The site on this HEAT domain containing protein from Halothiobacillus poses a mixed chemical problem. Loops rich in cysteine and histidine lie beside helices bearing aromatic and polar side chains, so an antibody Fv has to cover nonpolar surface without stranding groups that need hydrogen bonds.

Target sequence: MAATFFCPQCFTKVAESTEICPHCHTNIKQYLHHVPYVTRLIHALGHPESEARMSATIALAGLAAPEAVKPLLDLIAQWPSDVVQGTQAIDALMQINTKEARQGIDTISKTHPSAVIRHVAERALSRLLEG

Starting Fv: VH: QVQLVQSGAEVKKPGASVKVSCKASGYTLSLYNMSWVRQAPGQGLEWMGVIAVGGSTSYAQKLQGRVTMTTDTSTSTAYMELRSLRSDDTAVYYCARLYRTYLDVWGQGTTVTVSS VL: DIQMTQSPSSLSASVGDRVTITCRASEDIDTYLSWYQQKPGKAPKLLIYAADNLQTGVPSRFSGSGSGTDFTLTISSLQPEDFATYYCQQSGTLSTFGQGTKLEIK

Predicted complex (target, then binder):
């Protein structure tokens, strides 16, 4: 099964060998050179494929990147029915563990439309406050 | 909040050049592509081109050779220069942020009038 | 270059009507199509992206459909504030706008 490749800027499907994206005309090598890795991961949280959003979420968690907090909170709000993605995003927020992340998780526990996500956020808060 | 604020109206004679500016705020200009679109009075939207991250450009075929799009990251400003102006270049010129494949944020427009 | 043809070029309808505007591409553009609304004296506003995705803040009476070469914008129940000109835009190769559809409210 051949791997699917995406332009890192516009997320259209491209061949692995593509240098200039035919849809947005981004020079892919220049983009990867000029745009910091954390910024590229944050951008990928808007990827149309859920698997790509999940990979970016996991990588941002591993980097503990504070600048990812608001984008991750936005991801949870934007995809309210994707409970797997929302759970992973809350886990990433726990790993980043800034004041803004904890406040965001608290708000999610009270206001998010998914009961599953509210419960996950509530448990996450309990674990963070105990630590 | 993401915002694009363009330079003011211009009146030019045929043969002159115009350079329209587009100042971005609320995001990092150099991390997104920027398109320019124009609209002649009473007419539809006409795509002019795009400047991509890293500075590469692609222009509409009818404008090749007359248009240059640039960015200045130190001032968060994009520029579109149209040379050898003709009366049918009279239009409102828009900058618009290209997010993925669609134009999600637009400037307010800059009226350019070309008359003798 | 990919040509985009909108139909109709103008349209009158009453408040509450269902309105359909179509856009045809000269080549297959997959779902790389967006719809914009422009009111007189204003910049265009994004309504629909990737053929059928509603932009944040756009009323749910707007919807898009289609793929390949034939695309449709639908307003399910026309409101007075919906009179405007509507444009489709392809991004399959470079970019091209349709010629526009002017929607007038009776």
């Amino acid at each position: 099964m051949a791997a699917t490749f995406f332009c890192p800027q516009c997320f259209t499907k491209v061949a692995e060998s593509t240098e200039i994206c035919p849809h947005c005309h981004t020079n892919i090598k220049q983009y990867l050179h000029h745009v910091p890795y954390v910024t590229r991961l944050i951008h990928a949280l808007g990827h149309p494929e859920s698997e790509a959003r999940m990979s970016a979420t996991i990588a941002l968690a591993g980097l503990a990147a504070p600048e990812a907090v608001k984008p991750l909170l936005d991801l949870i709000a934007q995809w309210p029915s994707d409970v797997v993605q929302g759970t992973q995003a809350i886990d990433a927020l726990m790993q980043i563990n800034t004041k803004e992340a904890r406040q965001g998780i608290d708000t999610i526990s009270k206001t998010h439309p998914s009961a599953v996500i509210r419960h996950v956020a509530e448990r996450a808060l309990s674990r963070l406050l105990e630590g | 909040q993401v915002q694009l604020v363009q330079s003011g109206a211009e009146v030019k004679k045929p043969g002159a050049s115009v350079k329209v500016s587009c100042k971005a705020s609320g995001y990092t200009l150099s991390l997104y592509n920027m398109s320019w679109v124009r609209q002649a009075p009473g007419q539809g939207l006409e795509w002019m081109g795009v400047i991509a991250v890293g500075g590469s450009t692609s222009y509409a075929q009818k404008l090749q050779g007359r248009v240059t799009m640039t960015t200045d990251t130190s001032t968060s400003t994009a520029y579109m220069e149209l040379r050898s102006l003709r009366s049918d270049d009279t239009a409102v010129y828009y900058c618009a942020r290209l997010y993925r494949t669609y134009l999600d944020v637009w400037g307010q427009g800059t009226t350019v009038t070309v008359s003798s | 270059d990919i040509q985009m043809t909108q139909s109709p070029s103008s349209l009158s309808a009453s408040v509450g009507d269902r309105v359909t505007i179509t856009c045809r591409a000269s080549e297959d553009i997959d779902t790389y199509l967006s719809w914009y609304q422009q009111k007189p004296g204003k910049a265009p506003k994004l309504l629909i992206y990737a053929a059928d995705n509603l932009q944040t803040g756009v009323p749910s009476r707007f919807s898009g459909s289609g793929s390949g070469t034939d695309f449709t914008l639908t307003i399910s129940s026309l409101q007075p504030e919906d009179f405007a000109t509507y444009y489709c835009q392809q991004s399959g190769t470079l970019s091209t706008f349709g010629q526009g559809t002017k929607l007038e409210i009776k």

Numbering is sequential along each chain, with binder residues marked VH or VL. All structures and outcomes are computed rather than measured, so every statement about binding is a prediction.

Round 1 makes VL Y32→F in CDR-L1 and scores level with the starting design, which remains the reference, the best so far. Phenylalanine rests against target T12 and H23 just as tyrosine does, suggesting that the hydroxyl adds little here.

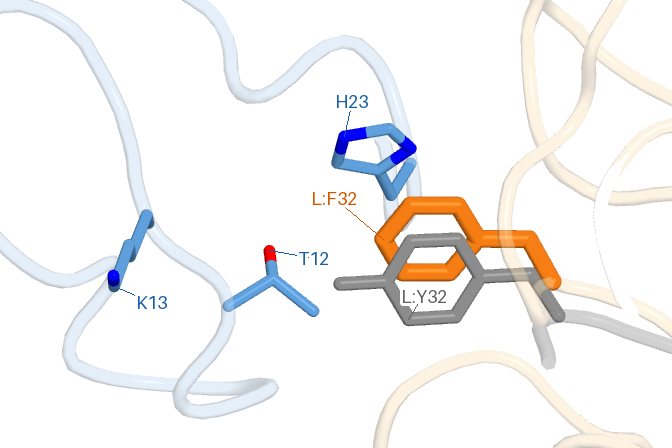
VL Y32→F, with the old side chain gray, the new one orange, and target T12, K13 and H23 blue. Here and below, any dashes link polar atoms that lie close in one sampled model; a bond that most other predictions lack is treated as absent in the text.

Round 2, VH N33→D/A52→S/R100→K, scores far below the reference. Beforehand, VH N33 hydrogen-bonds to target T26 and the C24 backbone, VH A52 grazes target H25 and T26, and VH R100 lies against target C10, F11 and P48. The variant cannot be placed reliably. Aspartate lacks asparagine's amide donor and lysine lacks arginine's flat guanidinium, so either loss could matter, but neither is isolated.

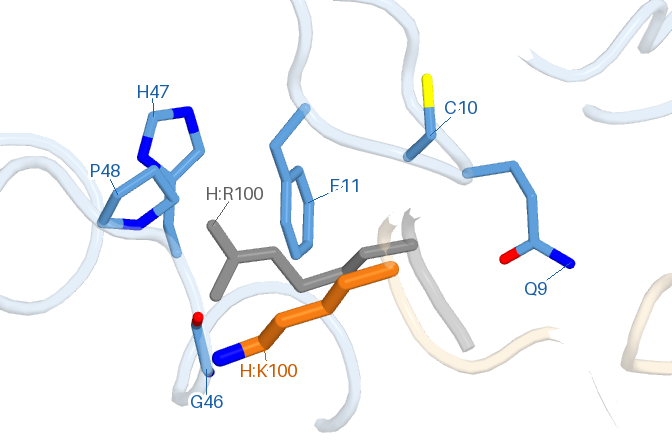
VH R100→K overlaid on the reference pose, near target C10, F11, G46 and P48.

In round 3, VH S58→Y in CDR-H2 scores below the reference. Serine sits against target H25 and hydrogen-bonds to it. The tyrosine variant has no dependable pose; its ring may be too bulky to preserve that close polar contact.

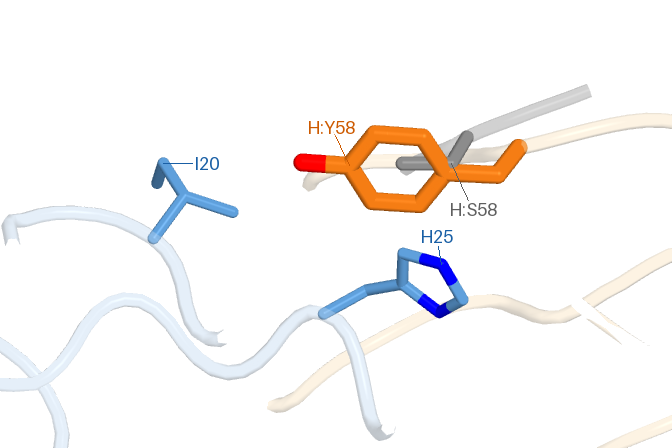
VH S58→Y beside target I20 and H25.

Round 4 combines VH L31→I/V53→I/S58→Y and also scores below the reference. VH L31 originally touches target V35, and VH V53 meets target Y31, but the new geometry is uncertain. Since the tyrosine is unfavorable alone, little can be concluded about either isoleucine.

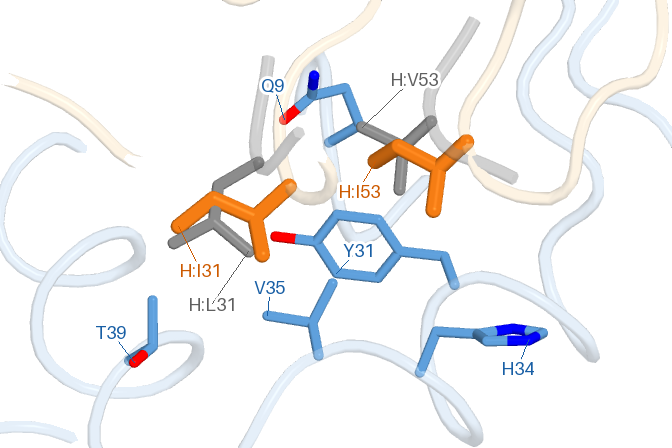
VH L31→I/V53→I near target Y31, H34, V35 and T39.

Round 5 tries VL Y32→I, which scores below the reference. Tyrosine's packing on target T12 and H23 gives way to an unresolved pose. With phenylalanine tolerated, the likely preference is for a flat aromatic ring over a branched aliphatic group.

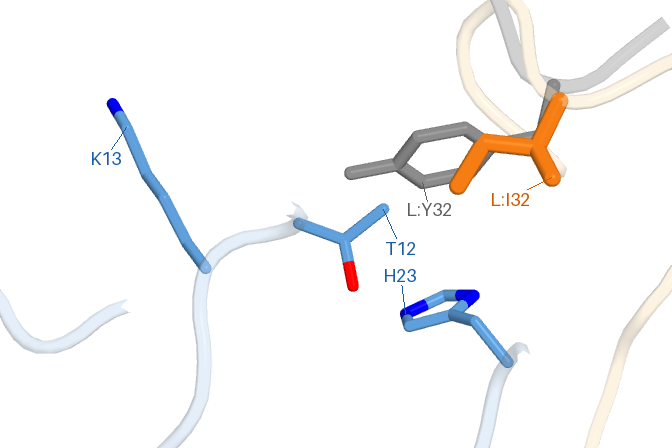
VL Y32→I beside target T12, K13 and H23.

Round 6, VH L31→F in CDR-H1, scores above the reference and replaces it. Leucine reaches only target V35, whereas phenylalanine spans H34, V35 and P36, where a helix runs into a loop. The broader ring plausibly covers this patch better. Contacts also shift elsewhere: VL Y32 and Y49 gain hydrogen bonds to target T12 and Q78, respectively, while VL S91 loses its backbone bond to target H23. Packing also lapses between VH L98 and target C24, and between VL L94 and target H25.

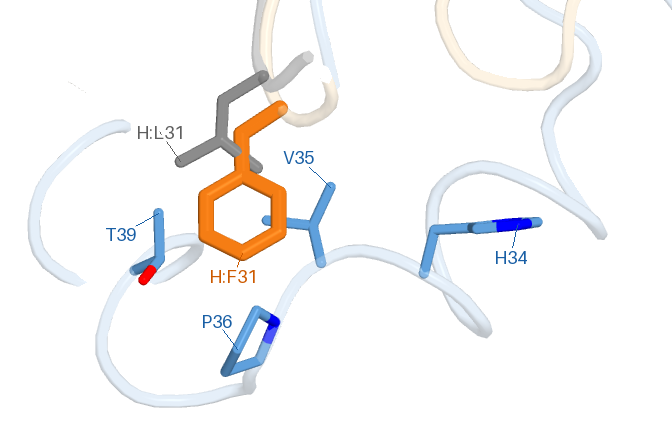
VH L31→F with target H34, V35, P36 and T39.

With VH S58→D, round 7 scores about even with the reference, and serine stays. Aspartate keeps both the hydrogen bond and the packing with target H25. A compact polar side chain appears to suit this histidine better than tyrosine does.

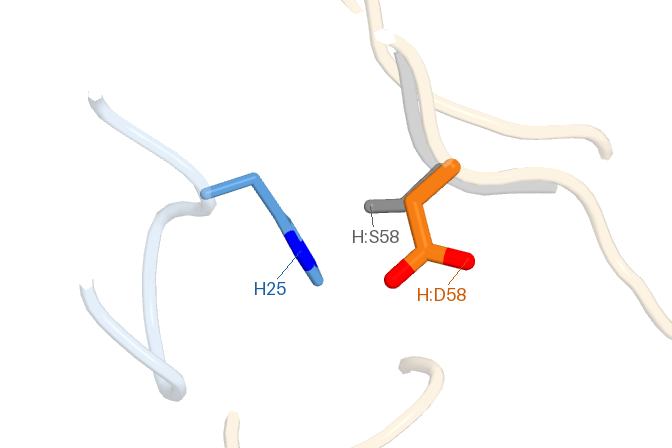
VH S58→D beside target H25.

Round 8 introduces VH G54→N in CDR-H2 and scores far below the reference. Glycine only brushes target Q30, and the variant has no trustworthy pose, so contacts do not explain the drop. The loop may need glycine's small size or backbone freedom.

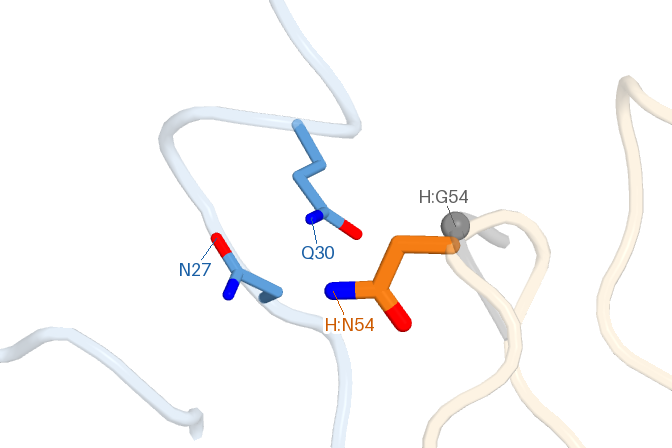
VH G54→N overlaid on the reference pose, near target N27 and Q30.

Round 9, VH A52→W with VL S91→D/T93→S, scores far below the reference. VH A52 skims target C24, H25 and T26, and both VL residues lie at the fringe of target H23. No reliable pose emerges. Tryptophan could crowd the target loop, or aspartate could bury an unpaired charge, but the effects cannot be separated.

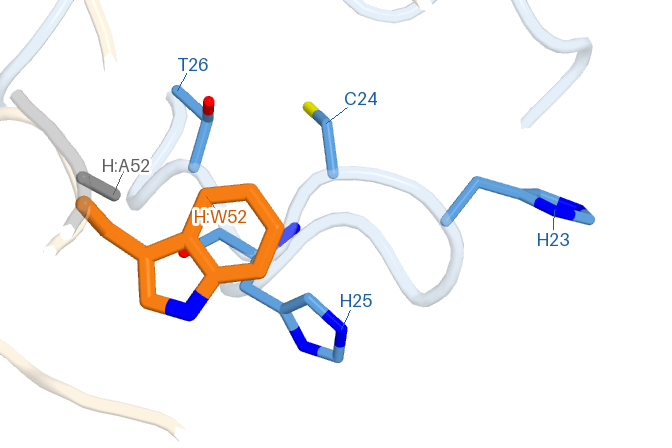
VH A52→W overlaid on the reference pose, near target H23, C24, H25 and T26.

In round 10, VH V53→I/R100→T with VL G92→V scores far below the reference. Before mutation, VH V53 contacts target Y31, VL G92 grazes target P22 and H23, and VH R100 in CDR-H3 lies along target C10 and F11 while hydrogen-bonding to the G46 backbone. Threonine is probably too short to do both jobs, though an uncertain pose and the accompanying mutations leave the cause open.

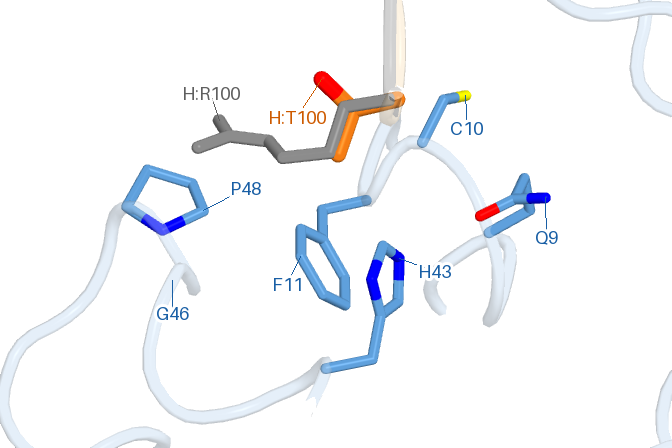
VH R100→T overlaid on the reference pose, near target C10, F11 and G46.

Round 11 makes VL T56→M in CDR-L2, scores level with the reference, and is not carried forward. Threonine scarcely reaches target Q78, while methionine lies across D74, A77 and Q78. VH N33 also picks up contact with target Q9. The added packing brings no clear predicted benefit, perhaps because ordering a flexible side chain at the rim offsets it.

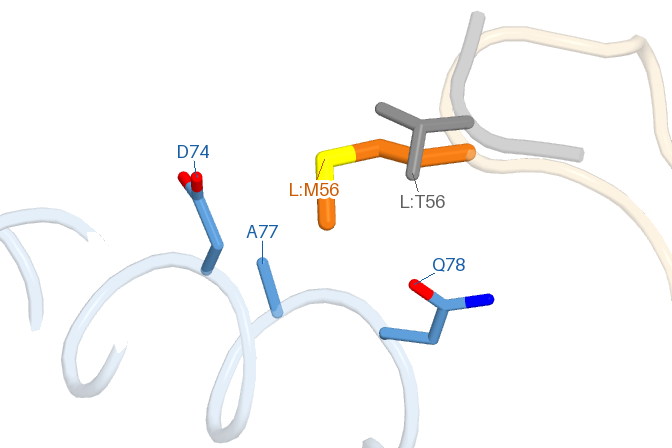
VL T56→M with target D74, A77 and Q78.

Round 12, VH F31→M, scores far below the reference. The ring covering target H34, V35 and P36 is gone, and the variant's placement is unclear. Phenylalanine now outscores both leucine and methionine, which suggests that a rigid aromatic face matters beyond hydrophobicity alone.

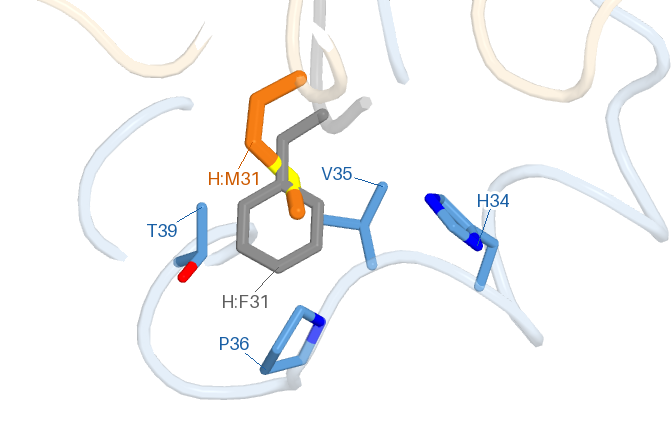
VH F31→M with target H34, V35, P36 and T39.

For round 13, VL S91→G in CDR-L3 scores below the reference. Serine makes only glancing contact with target H23 at this stage, and the variant's pose is unsettled, so the contacts offer no clear reason. Glycine may loosen the loop.

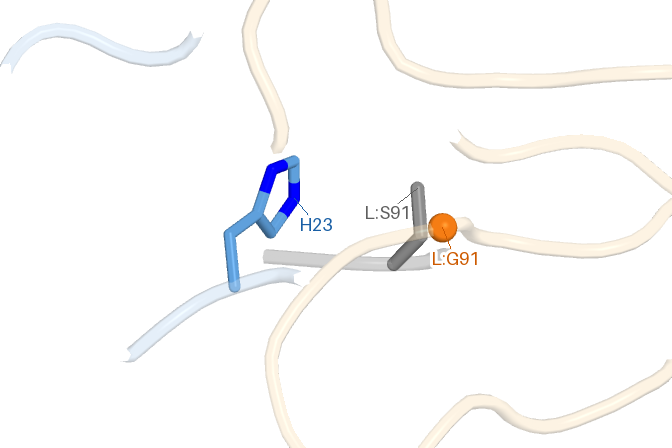
VL S91→G beside target H23.

Round 14 tests the framework mutation VL Y49→W and scores on a par with the reference, so tyrosine stays. Tryptophan gives up the hydrogen bond to target Q78 and finds no lasting contact, while the VL S91 backbone bonds to target H23 again. The lost bond seems either dispensable or compensated.

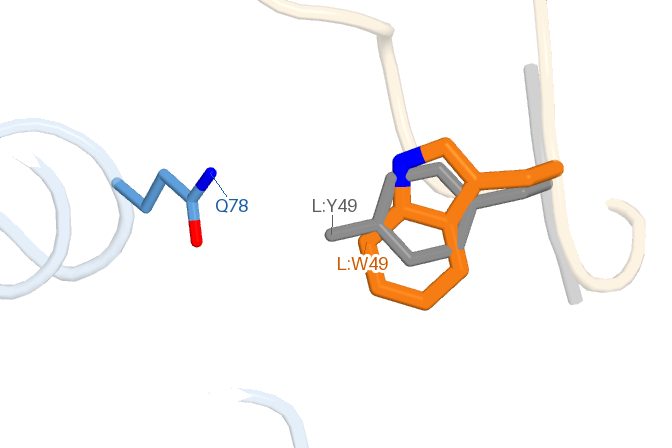
VL Y49→W near target Q78.

Round 15, VH V50→Q in CDR-H2, scores above the reference and takes its place. Valine's packing against target H25 is exchanged for a hydrogen bond to the target C24 backbone. Glutamine's longer reach and polar tip plausibly account for the gain, even though VH S56 loses its bond to the target H25 backbone.

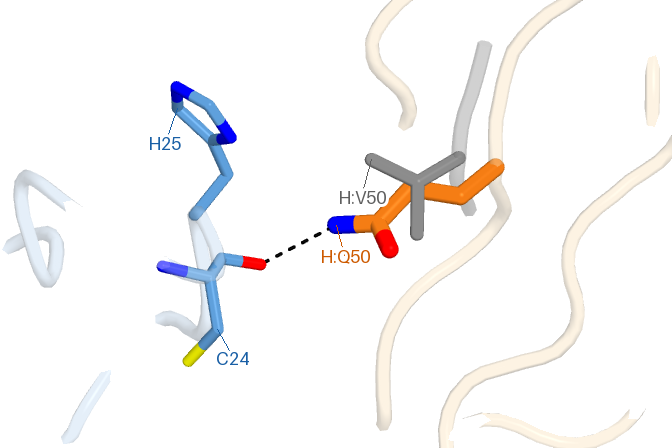
VH V50→Q with target C24 and H25.

Round 16 joins VH Q50→I with VL G92→Y/S95→K and scores above the reference, so these mutations are kept. Isoleucine surrenders the bond to target C24 and restores packing on H25. Where glycine only skims target H23, VL Y92 packs against it and hydrogen-bonds to it through the binder backbone. VL K95 just reaches target H25, whereas serine has no persistent contact. Elsewhere, VH L98 regains target C24 and VL Y32 leaves target H23. Fuller coverage of the histidine loop may explain the gain, but no single mutation can be credited, and isoleucine is not shown to beat glutamine.

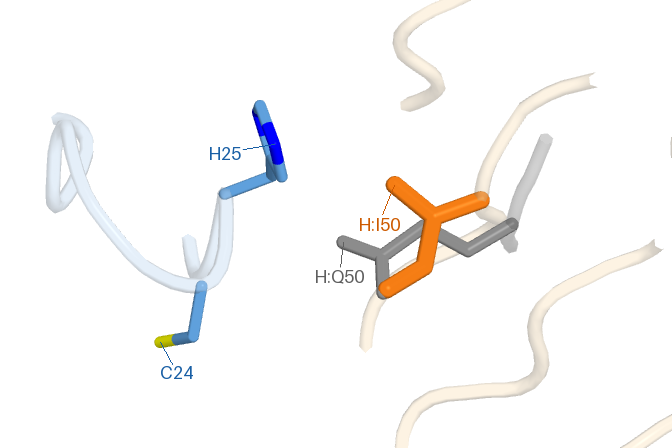
VH Q50→I with target C24 and H25.

The round 16 design is the best overall. It carries VH L31→F/V50→I and VL G92→Y/S95→K, scores far above the start, and has a confidently predicted interface.

Final Fv: VH: QVQLVQSGAEVKKPGASVKVSCKASGYTLSFYNMSWVRQAPGQGLEWMGIIAVGGSTSYAQKLQGRVTMTTDTSTSTAYMELRSLRSDDTAVYYCARLYRTYLDVWGQGTTVTVSS VL: DIQMTQSPSSLSASVGDRVTITCRASEDIDTYLSWYQQKPGKAPKLLIYAADNLQTGVPSRFSGSGSGTDFTLTISSLQPEDFATYYCQQSYTLKTFGQGTKLEIK

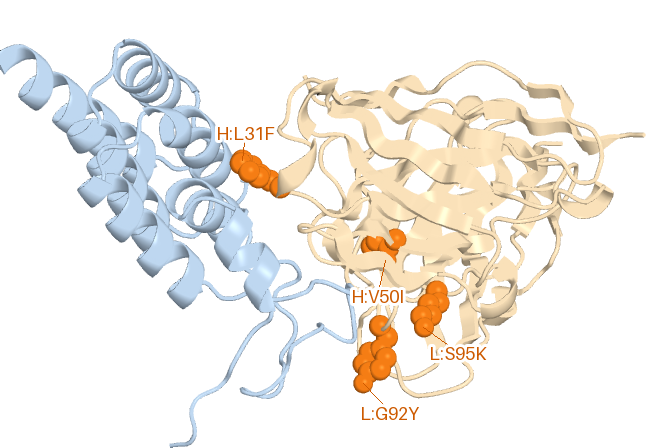
The whole final complex, with the target pale blue, the binder pale orange, and side chains that differ from the start as orange spheres.

Against this target, the predictions favor an aromatic ring at VH 31, which finally covers target V35, P36 and T39, with VH V53 alongside on target Y31, H34 and V35. Around target H23 to T26, they favor a mix of hydrogen bonds and snug packing: the amide of VH N33, a small polar residue at VH 58, and either glutamine at VH 50 or isoleucine accompanied by VL Y92 and K95. VH L98 and the VL T93 backbone complete that grip. An aromatic residue at VL 32 suits target T12. The best model also retains VH Y99 on target H43, VH T101 on target C10, and the long VH R100 across target Q9, C10, F11 and G46, although VH N33 and R100 are only ever mutated in combinations.

The predictions disfavor methionine at VH 31, isoleucine at VL 32, tyrosine at VH 58, asparagine at VH 54 and glycine at VL 91, with a less certain warning against bulk at VH 52. Adding or removing contacts near target Q78 makes little predicted difference.